Designing an antibody Fv against an HMA domain-containing protein

How can one binder complement a surface that mixes positive charges, small hydrophobic patches and polar loops? That is the problem posed by this site on an HMA domain-containing protein from the Microgenomates group. All structures and binding outcomes here come from computation, not measurement.

Target sequence: MTTIIKLSNLTCPACQKVTQNRIGKISGVTEVKVDLVSGKAEINAGRVINNEEVTAALQGTPYQIV

Starting antibody: VH: EVQLQQSGPELVKPGASVKMSCKASGYTFTKYDMHWVKQKPGQGLEWIGYIIPYNGIAKYNEKFKGKATLTSDKSSSTAYMELSSLASEDSAVYYCARPSPSGSFGYWGQGTLVTVSA VL: NIMMTQSPSSLAVSAGEKVTMSCKSSQSLLDEDYGINFLAWYQQKPGQSPKLLIYWGSNRESGVPDRFTGSGSGTDFTLTISSVQAEDLAVYYCHQLAPPQTFGGGTKLEIK

A model of the two together, with the target as the first chain:
Amino acid sequence: MTTIIKLSNLTCPACQKVTQNRIGKISGVTEVKVDLVSGKAEINAGRVINNEEVTAALQGTPYQIV
Amino acid sequence: EVQLQQSGPELVKPGASVKMSCKASGYTFTKYDMHWVKQKPGQGLEWIGYIIPYNGIAKYNEKFKGKATLTSDKSSSTAYMELSSLASEDSAVYYCARPSPSGSFGYWGQGTLVTVSA
Amino acid sequence: NIMMTQSPSSLAVSAGEKVTMSCKSSQSLLDEDYGINFLAWYQQKPGQSPKLLIYWGSNRESGVPDRFTGSGSGTDFTLTISSVQAEDLAVYYCHQLAPPQTFGGGTKLEIK
Repeated sequence: MTTIIKLSNLTCPACQKVTQNRIGKISGVTEVKVDLVSGKAEINAGRVINNEEVTAALQGTPYQIV
Repeated sequence: EVQLQQSGPELVKPGASVKMSCKASGYTFTKYDMHWVKQKPGQGLEWIGYIIPYNGIAKYNEKFKGKATLTSDKSSSTAYMELSSLASEDSAVYYCARPSPSGSFGYWGQGTLVTVSA
Repeated sequence: NIMMTQSPSSLAVSAGEKVTMSCKSSQSLLDEDYGINFLAWYQQKPGQSPKLLIYWGSNRESGVPDRFTGSGSGTDFTLTISSVQAEDLAVYYCHQLAPPQTFGGGTKLEIK
């Protein structure tokens, strides 16, 4: 299952690493690809990942679902 | 060179609305979000929220929901903030600010002074 | 919401003196896996817009003199000016970047 979301203001490699790492810790997630150009996060998992789970994973960071 | 040029000062009456602008130049307008910050005279800074020019979505500090409305126009590279139902506590300088890649506000407009006077 | 507390609220020093000021957050601003603190420091001179000095807690923005040093991690952060100059007269703000973003109340620096 692939969930695609857009994140705010992903303009640096560190931003990419932090967001991929945090989203990747969500239970059931197997891979996360964050694209700096588009701002899209591609989340591969054994299930659909809902927006509330992504928001919780990013708590304490600047990044939000948009 | 990145520049954020804000509209001029506003003198308005209680209950009115005001819409101010922040014209961006020197970068691709749709690549960075635009934030807005309030500063009452002689006081600190309050974050209002941001507009995403790429898709038109705005996010707000809960304190400013219903007070501020953030929009943008890609064709003119201009962000806008409208303040409604103005009261004395809305008298402040309002800044637009663009993040640098770190997320910190590397670029600031010169500020728009809003004075609410009976 | 993350509260930011700055201290002192104001101070006055002579030119050439070392200044430290504190910023404390109610929650950790550290991304532990990558060592990034989501905290910035700004200088606001009288009548001017804020100017970014420090990003990620300790990284100096380009063009900022090296007498300005950001330090600390997690919940406790310090801005240090190693030898204060007359042009450093300003209010200094810390800023945490997680929505809703918040600023500290500021530290006003005066030069005697």

Numbering is sequential along each chain, not by an antibody scheme.

Light-chain Asp31Ser replaces an aspartate that touches target Val18 and forms a salt bridge with target Arg22. How is this variant predicted to fare against the starting design?

Result: Far worse, so the start remains the current lead. The complex cannot be modelled reliably, but losing the charge pair is a plausible cause.

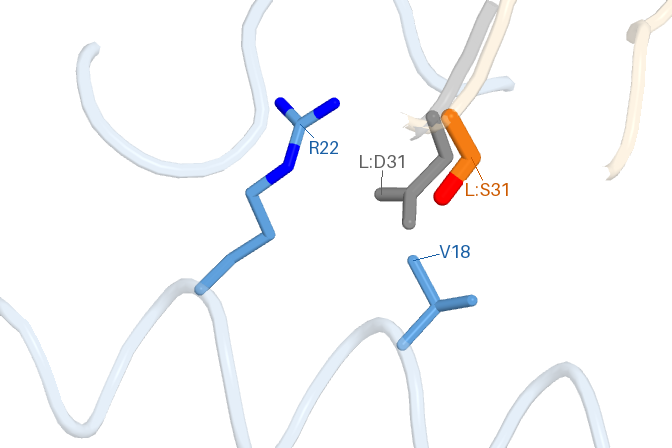
Light-chain Asp31Ser, with the old side chain gray, the new one orange, and target Val18 and Arg22 blue. These views use one predicted model apiece and draw its polar contacts as dashes; the text follows the consensus of the predictions, so the two can differ.

Heavy-chain Pro99 only grazes target Asn9. In the model, does Pro99Leu tighten or loosen the complex?

Result: Neither; it is about the same, and proline stays. Leucine reaches target Asn9 and Thr11, and heavy-chain His35 gains a hydrogen bond to that asparagine, but the added contacts bring no clear benefit.

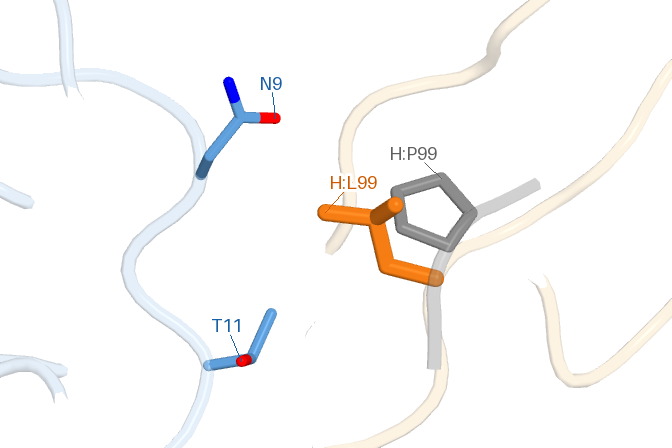
Heavy-chain Pro99Leu with target Asn9 and Thr11.

Light-chain Phe38 lies against target Thr61, Pro62 and Tyr63. With Phe38Tyr, is the binder expected to become less sticky?

Result: Yes, far less, and the change is dropped. No dependable bound arrangement emerges; perhaps this patch cannot accommodate an added hydroxyl.

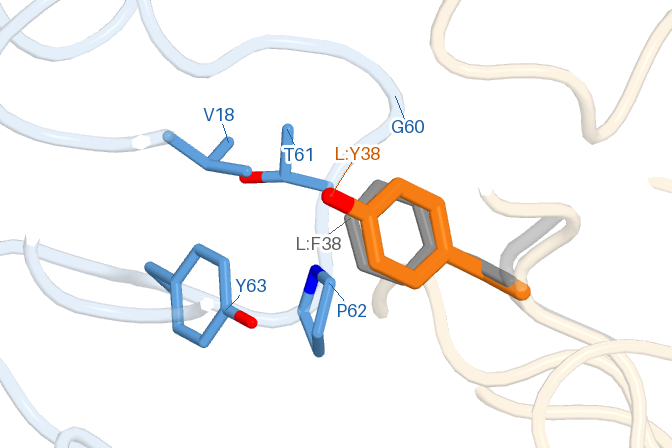
Light-chain Phe38Tyr with target Val18, Thr61, Pro62 and Tyr63.

Heavy-chain Tyr32 rests on target Thr11. What does Tyr32Ser do to predicted binding?

Result: It impairs binding, so tyrosine stays. Serine makes no lasting target contact, probably because it lacks the ring's reach.

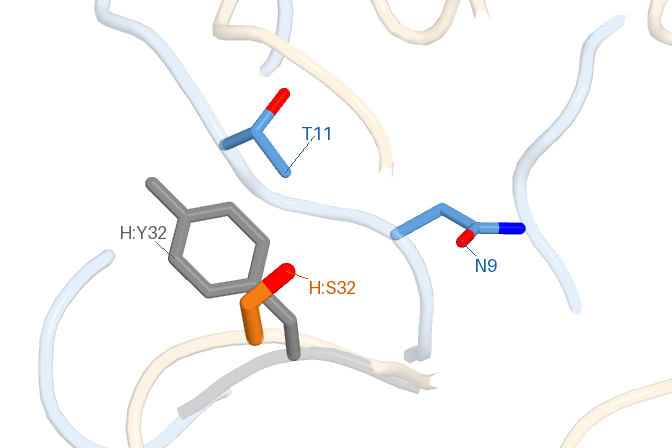
Heavy-chain Tyr32Ser with target Asn9 and Thr11.

Light-chain Trp56 covers target Ala14. Is modelled complex formation favoured or disfavoured by Trp56Val?

Result: Disfavoured, and the current lead stands. The binder's placement becomes uncertain. Valine is hydrophobic too, but may be too small to replace the broad indole ring.

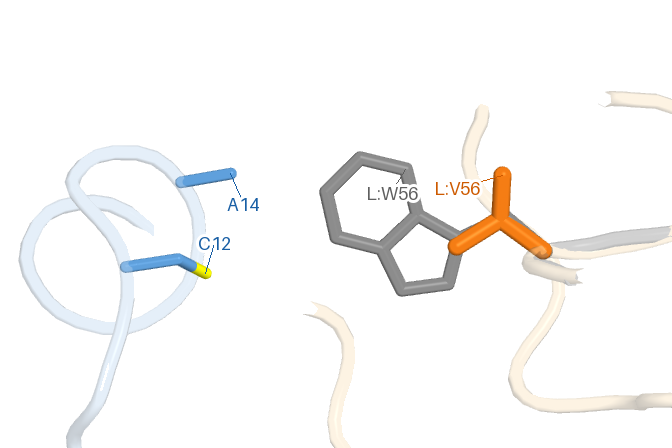
Light-chain Trp56Val with target Cys12 and Ala14.

Heavy-chain Ser100 just brushes target Thr11. Is the Ser100Tyr variant predicted to bind worse than the current lead?

Result: Yes, worse, so serine stays. Tyrosine finds no steady partner. Heavy-chain Tyr32 and Asp33 gain hydrogen bonds, but heavy-chain Tyr50 loses its packing against target Ser8, as do light-chain Leu97 and Pro99 against target Pro62. The added bulk may shift the binder.

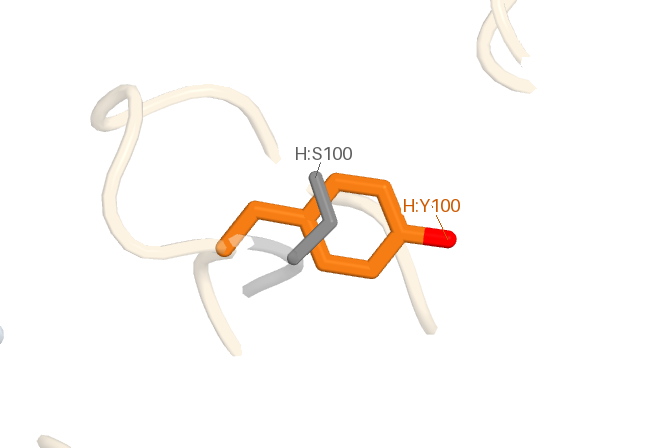
Heavy-chain Ser100Tyr, with no target residue near enough to draw.

Heavy-chain Lys59 hydrogen-bonds to the backbone of target Ile65, while light-chain Leu97 touches target Pro62. How does a variant combining Lys59Tyr and Leu97Tyr fare in the prediction?

Result: Far worse than the current lead, and neither change is kept. Without a trustworthy model of this complex, the loss could reflect either new ring or both.

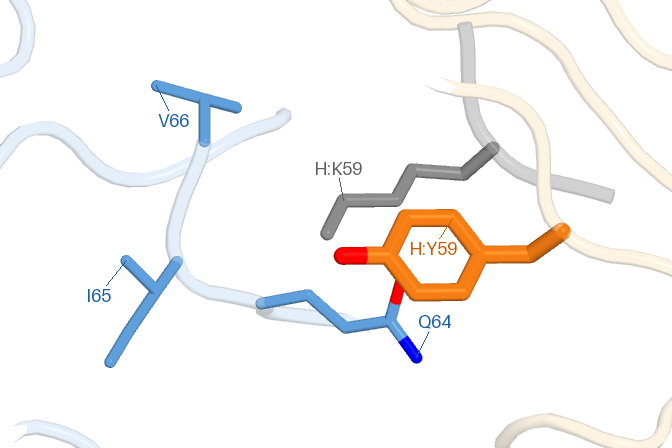
Heavy-chain Lys59Tyr with target Gln64, Ile65 and Val66.

Light-chain Tyr34 leans on target Lys17, Val18 and Asn21. Does Tyr34Glu tighten or loosen the computed complex?

Result: It tightens it, and this variant becomes the current lead. Glutamate still touches target Lys17 and Val18 and now hydrogen-bonds to Asn21, while light-chain Phe38 also reaches target Val18. An acidic hydrogen-bond acceptor probably suits this positively charged helix.

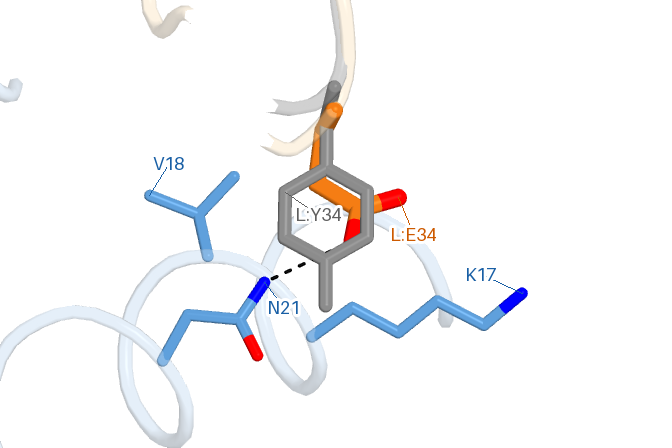
Light-chain Tyr34Glu with target Lys17, Val18 and Asn21.

Heavy-chain Pro101 touches target Thr11 and hydrogen-bonds to it through its own backbone; heavy-chain Gly103 has no consistent contact. With Pro101Arg and Gly103Asp together, is the binder predicted to become less sticky?

Result: No, stickier, and both changes join the current lead. Arginine keeps the backbone bond, while aspartate hydrogen-bonds to target Thr11 and Tyr63 and sits against Pro62 and Tyr63. Heavy-chain Asp33 and His35 gain hydrogen bonds to target Asn9, and heavy-chain Lys59 meets target Val66. The richer polar network may explain the gain, though neither change can be credited alone.

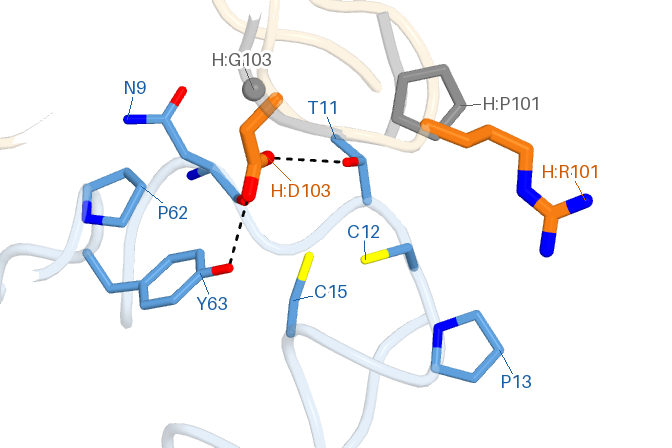
Heavy-chain Pro101Arg and Gly103Asp with target Asn9, Thr11, Cys12, Pro62 and Tyr63.

Heavy-chain Ser102 skims target Thr11, and light-chain Ala98 contacts target Gly60. What do Ser102Thr and Ala98Ser together do to modelled binding?

Result: They impair it and are discarded. The new serine adds a hydrogen bond to the backbone of target Gly60, but the threonine holds no stable contact. Bonds from heavy-chain His35 to target Asn9 and from heavy-chain Asp103 to target Thr11 disappear, possibly outweighing that addition. Either change could be responsible.

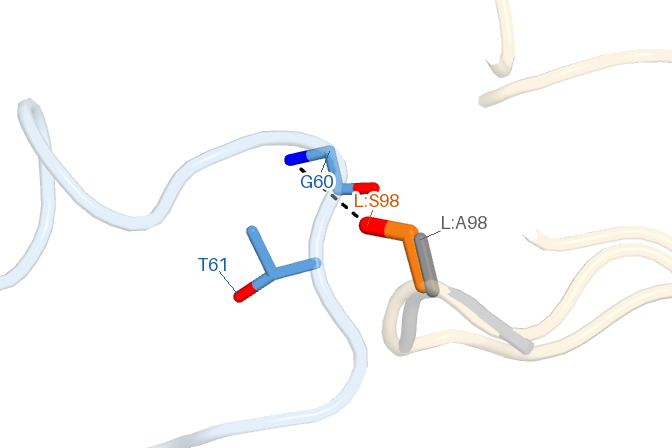
Light-chain Ala98Ser with target Gly60 and Thr61.

Heavy-chain Asp33 hydrogen-bonds to the backbone of target Asn9. Is complex formation predicted to be favoured or disfavoured by Asp33Ile?

Result: Strongly disfavoured, so aspartate stays. Isoleucine touches target Asn9, but its side chain cannot hydrogen-bond. Heavy-chain His35 also loses its bond to that residue, and heavy-chain Tyr50 lets go of target Ser8, suggesting that these neighbouring contacts depend on one another.

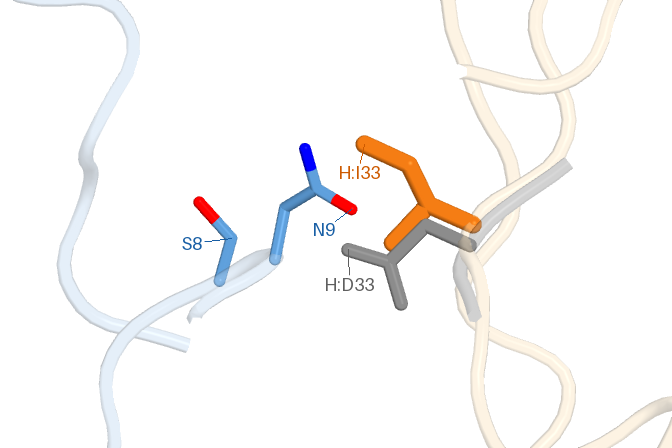
Heavy-chain Asp33Ile with target Ser8 and Asn9.

Light-chain Asp31Glu lengthens the acid that contacts target Val18 and pairs with target Arg22. Is this variant expected to bind worse than the current lead?

Result: Yes, worse, and it is set aside. Glutamate keeps both interactions, but light-chain Phe38 parts from target Val18, and heavy-chain Lys59 from target Val66. The extra length may nudge the binder out of position.

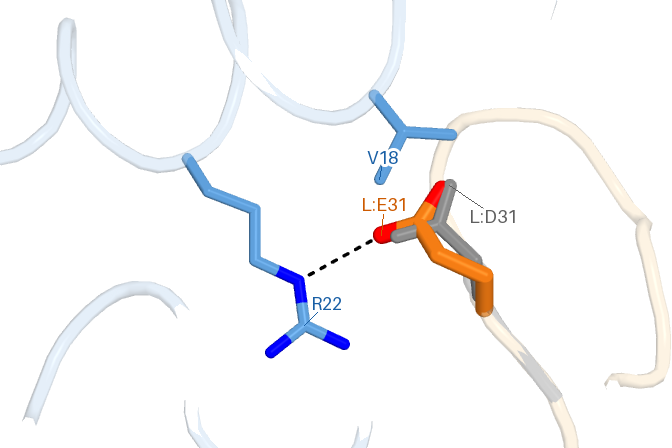
Light-chain Asp31Glu with target Val18 and Arg22.

Light-chain Asp31Leu swaps that same partner of target Val18 and Arg22 for a nonpolar residue of similar shape. How does this variant fare in the model?

Result: Far worse, leaving the current lead unchanged. Leucine touches target Val18, Arg22 and Thr61 but forms no salt bridge. Heavy-chain Arg101 and Asp103 lose their bonds to target Thr11, and light-chain Glu34 leaves target Lys17. Taken with serine and glutamate, this suggests that charge matters most here, and length matters too.

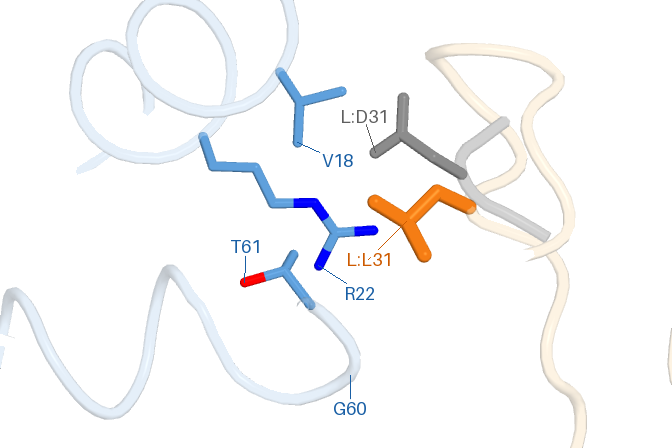
Light-chain Asp31Leu with target Val18, Arg22, Gly60 and Thr61.

Heavy-chain Asp103 hydrogen-bonds to target Thr11 and Tyr63, and light-chain Glu34 to target Asn21. Does combining Asp103Thr with the reversal Glu34Tyr tighten or loosen the modelled complex?

Result: It loosens it greatly, so both acids stay. Threonine makes only glancing contacts, and tyrosine lies against target Ala14, Lys17 and Val18 without the bond to Asn21. Heavy-chain His35 loses its bond to target Asn9, and heavy-chain Ile57 its contact with target Val66. Lost hydrogen bonds probably contribute, though each change's share is unknown.

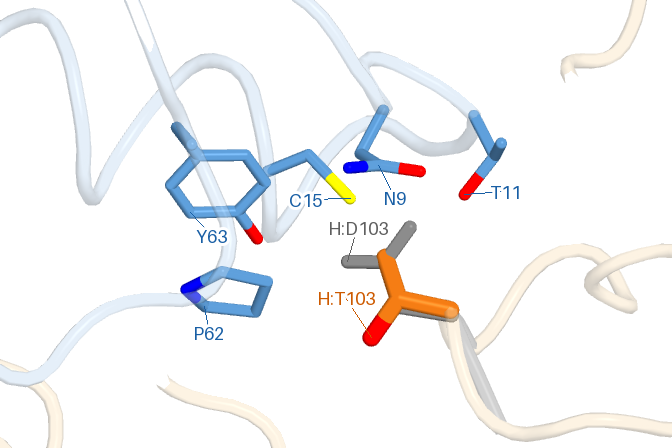
Heavy-chain Asp103Thr with target Asn9, Thr11, Cys15, Pro62 and Tyr63.

Heavy-chain Ile52 sits against target Val66. With Ile52Val, is the binder predicted to become less sticky?

Result: No, much stickier, and this variant becomes the current lead. Valine keeps that contact, and light-chain Trp56 picks up target Cys12. A smaller side chain may let the binder settle better, but the contacts do not explain so large a gain.

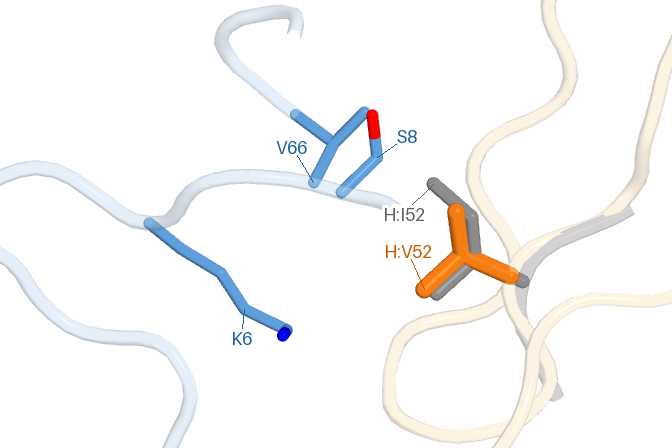
Heavy-chain Ile52Val with target Lys6, Ser8 and Val66.

The best design overall carries light-chain Tyr34Glu and heavy-chain Ile52Val, Pro101Arg and Gly103Asp. It is predicted to bind far better than the start, and its interface is modelled with confidence.

Final antibody: VH: EVQLQQSGPELVKPGASVKMSCKASGYTFTKYDMHWVKQKPGQGLEWIGYIVPYNGIAKYNEKFKGKATLTSDKSSSTAYMELSSLASEDSAVYYCARPSRSDSFGYWGQGTLVTVSA VL: NIMMTQSPSSLAVSAGEKVTMSCKSSQSLLDEDEGINFLAWYQQKPGQSPKLLIYWGSNRESGVPDRFTGSGSGTDFTLTISSVQAEDLAVYYCHQLAPPQTFGGGTKLEIK

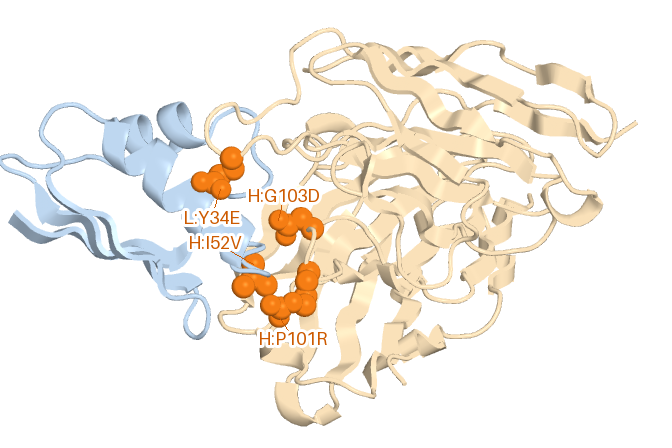
The final complex, with the target pale blue, the binder pale orange, and side chains that differ from the start as orange spheres.

Along the target's basic helix, the predictions favour acids: light-chain Asp31 facing target Arg22, and light-chain Glu34 beside target Lys17 and Asn21. Light-chain Asp33, never varied, pairs with target Lys25. They also favour keeping the aromatic rings of light-chain Phe38 against target Pro62 and Tyr63, light-chain Trp56 over target Ala14, and heavy-chain Tyr32 on target Thr11.

Around target Asn9 and Thr11, the favoured design offers hydrogen bonds from heavy-chain Asp33, His35 and the jointly introduced Arg101 and Asp103. Beside target Val66, valine is preferred to isoleucine at heavy-chain position 52. The predictions argue against neutralising or lengthening light-chain Asp31, adding a hydroxyl to light-chain Phe38, placing a bulky ring at heavy-chain position 100, or trading the hydrogen bond of heavy-chain Asp33 for hydrophobic contact.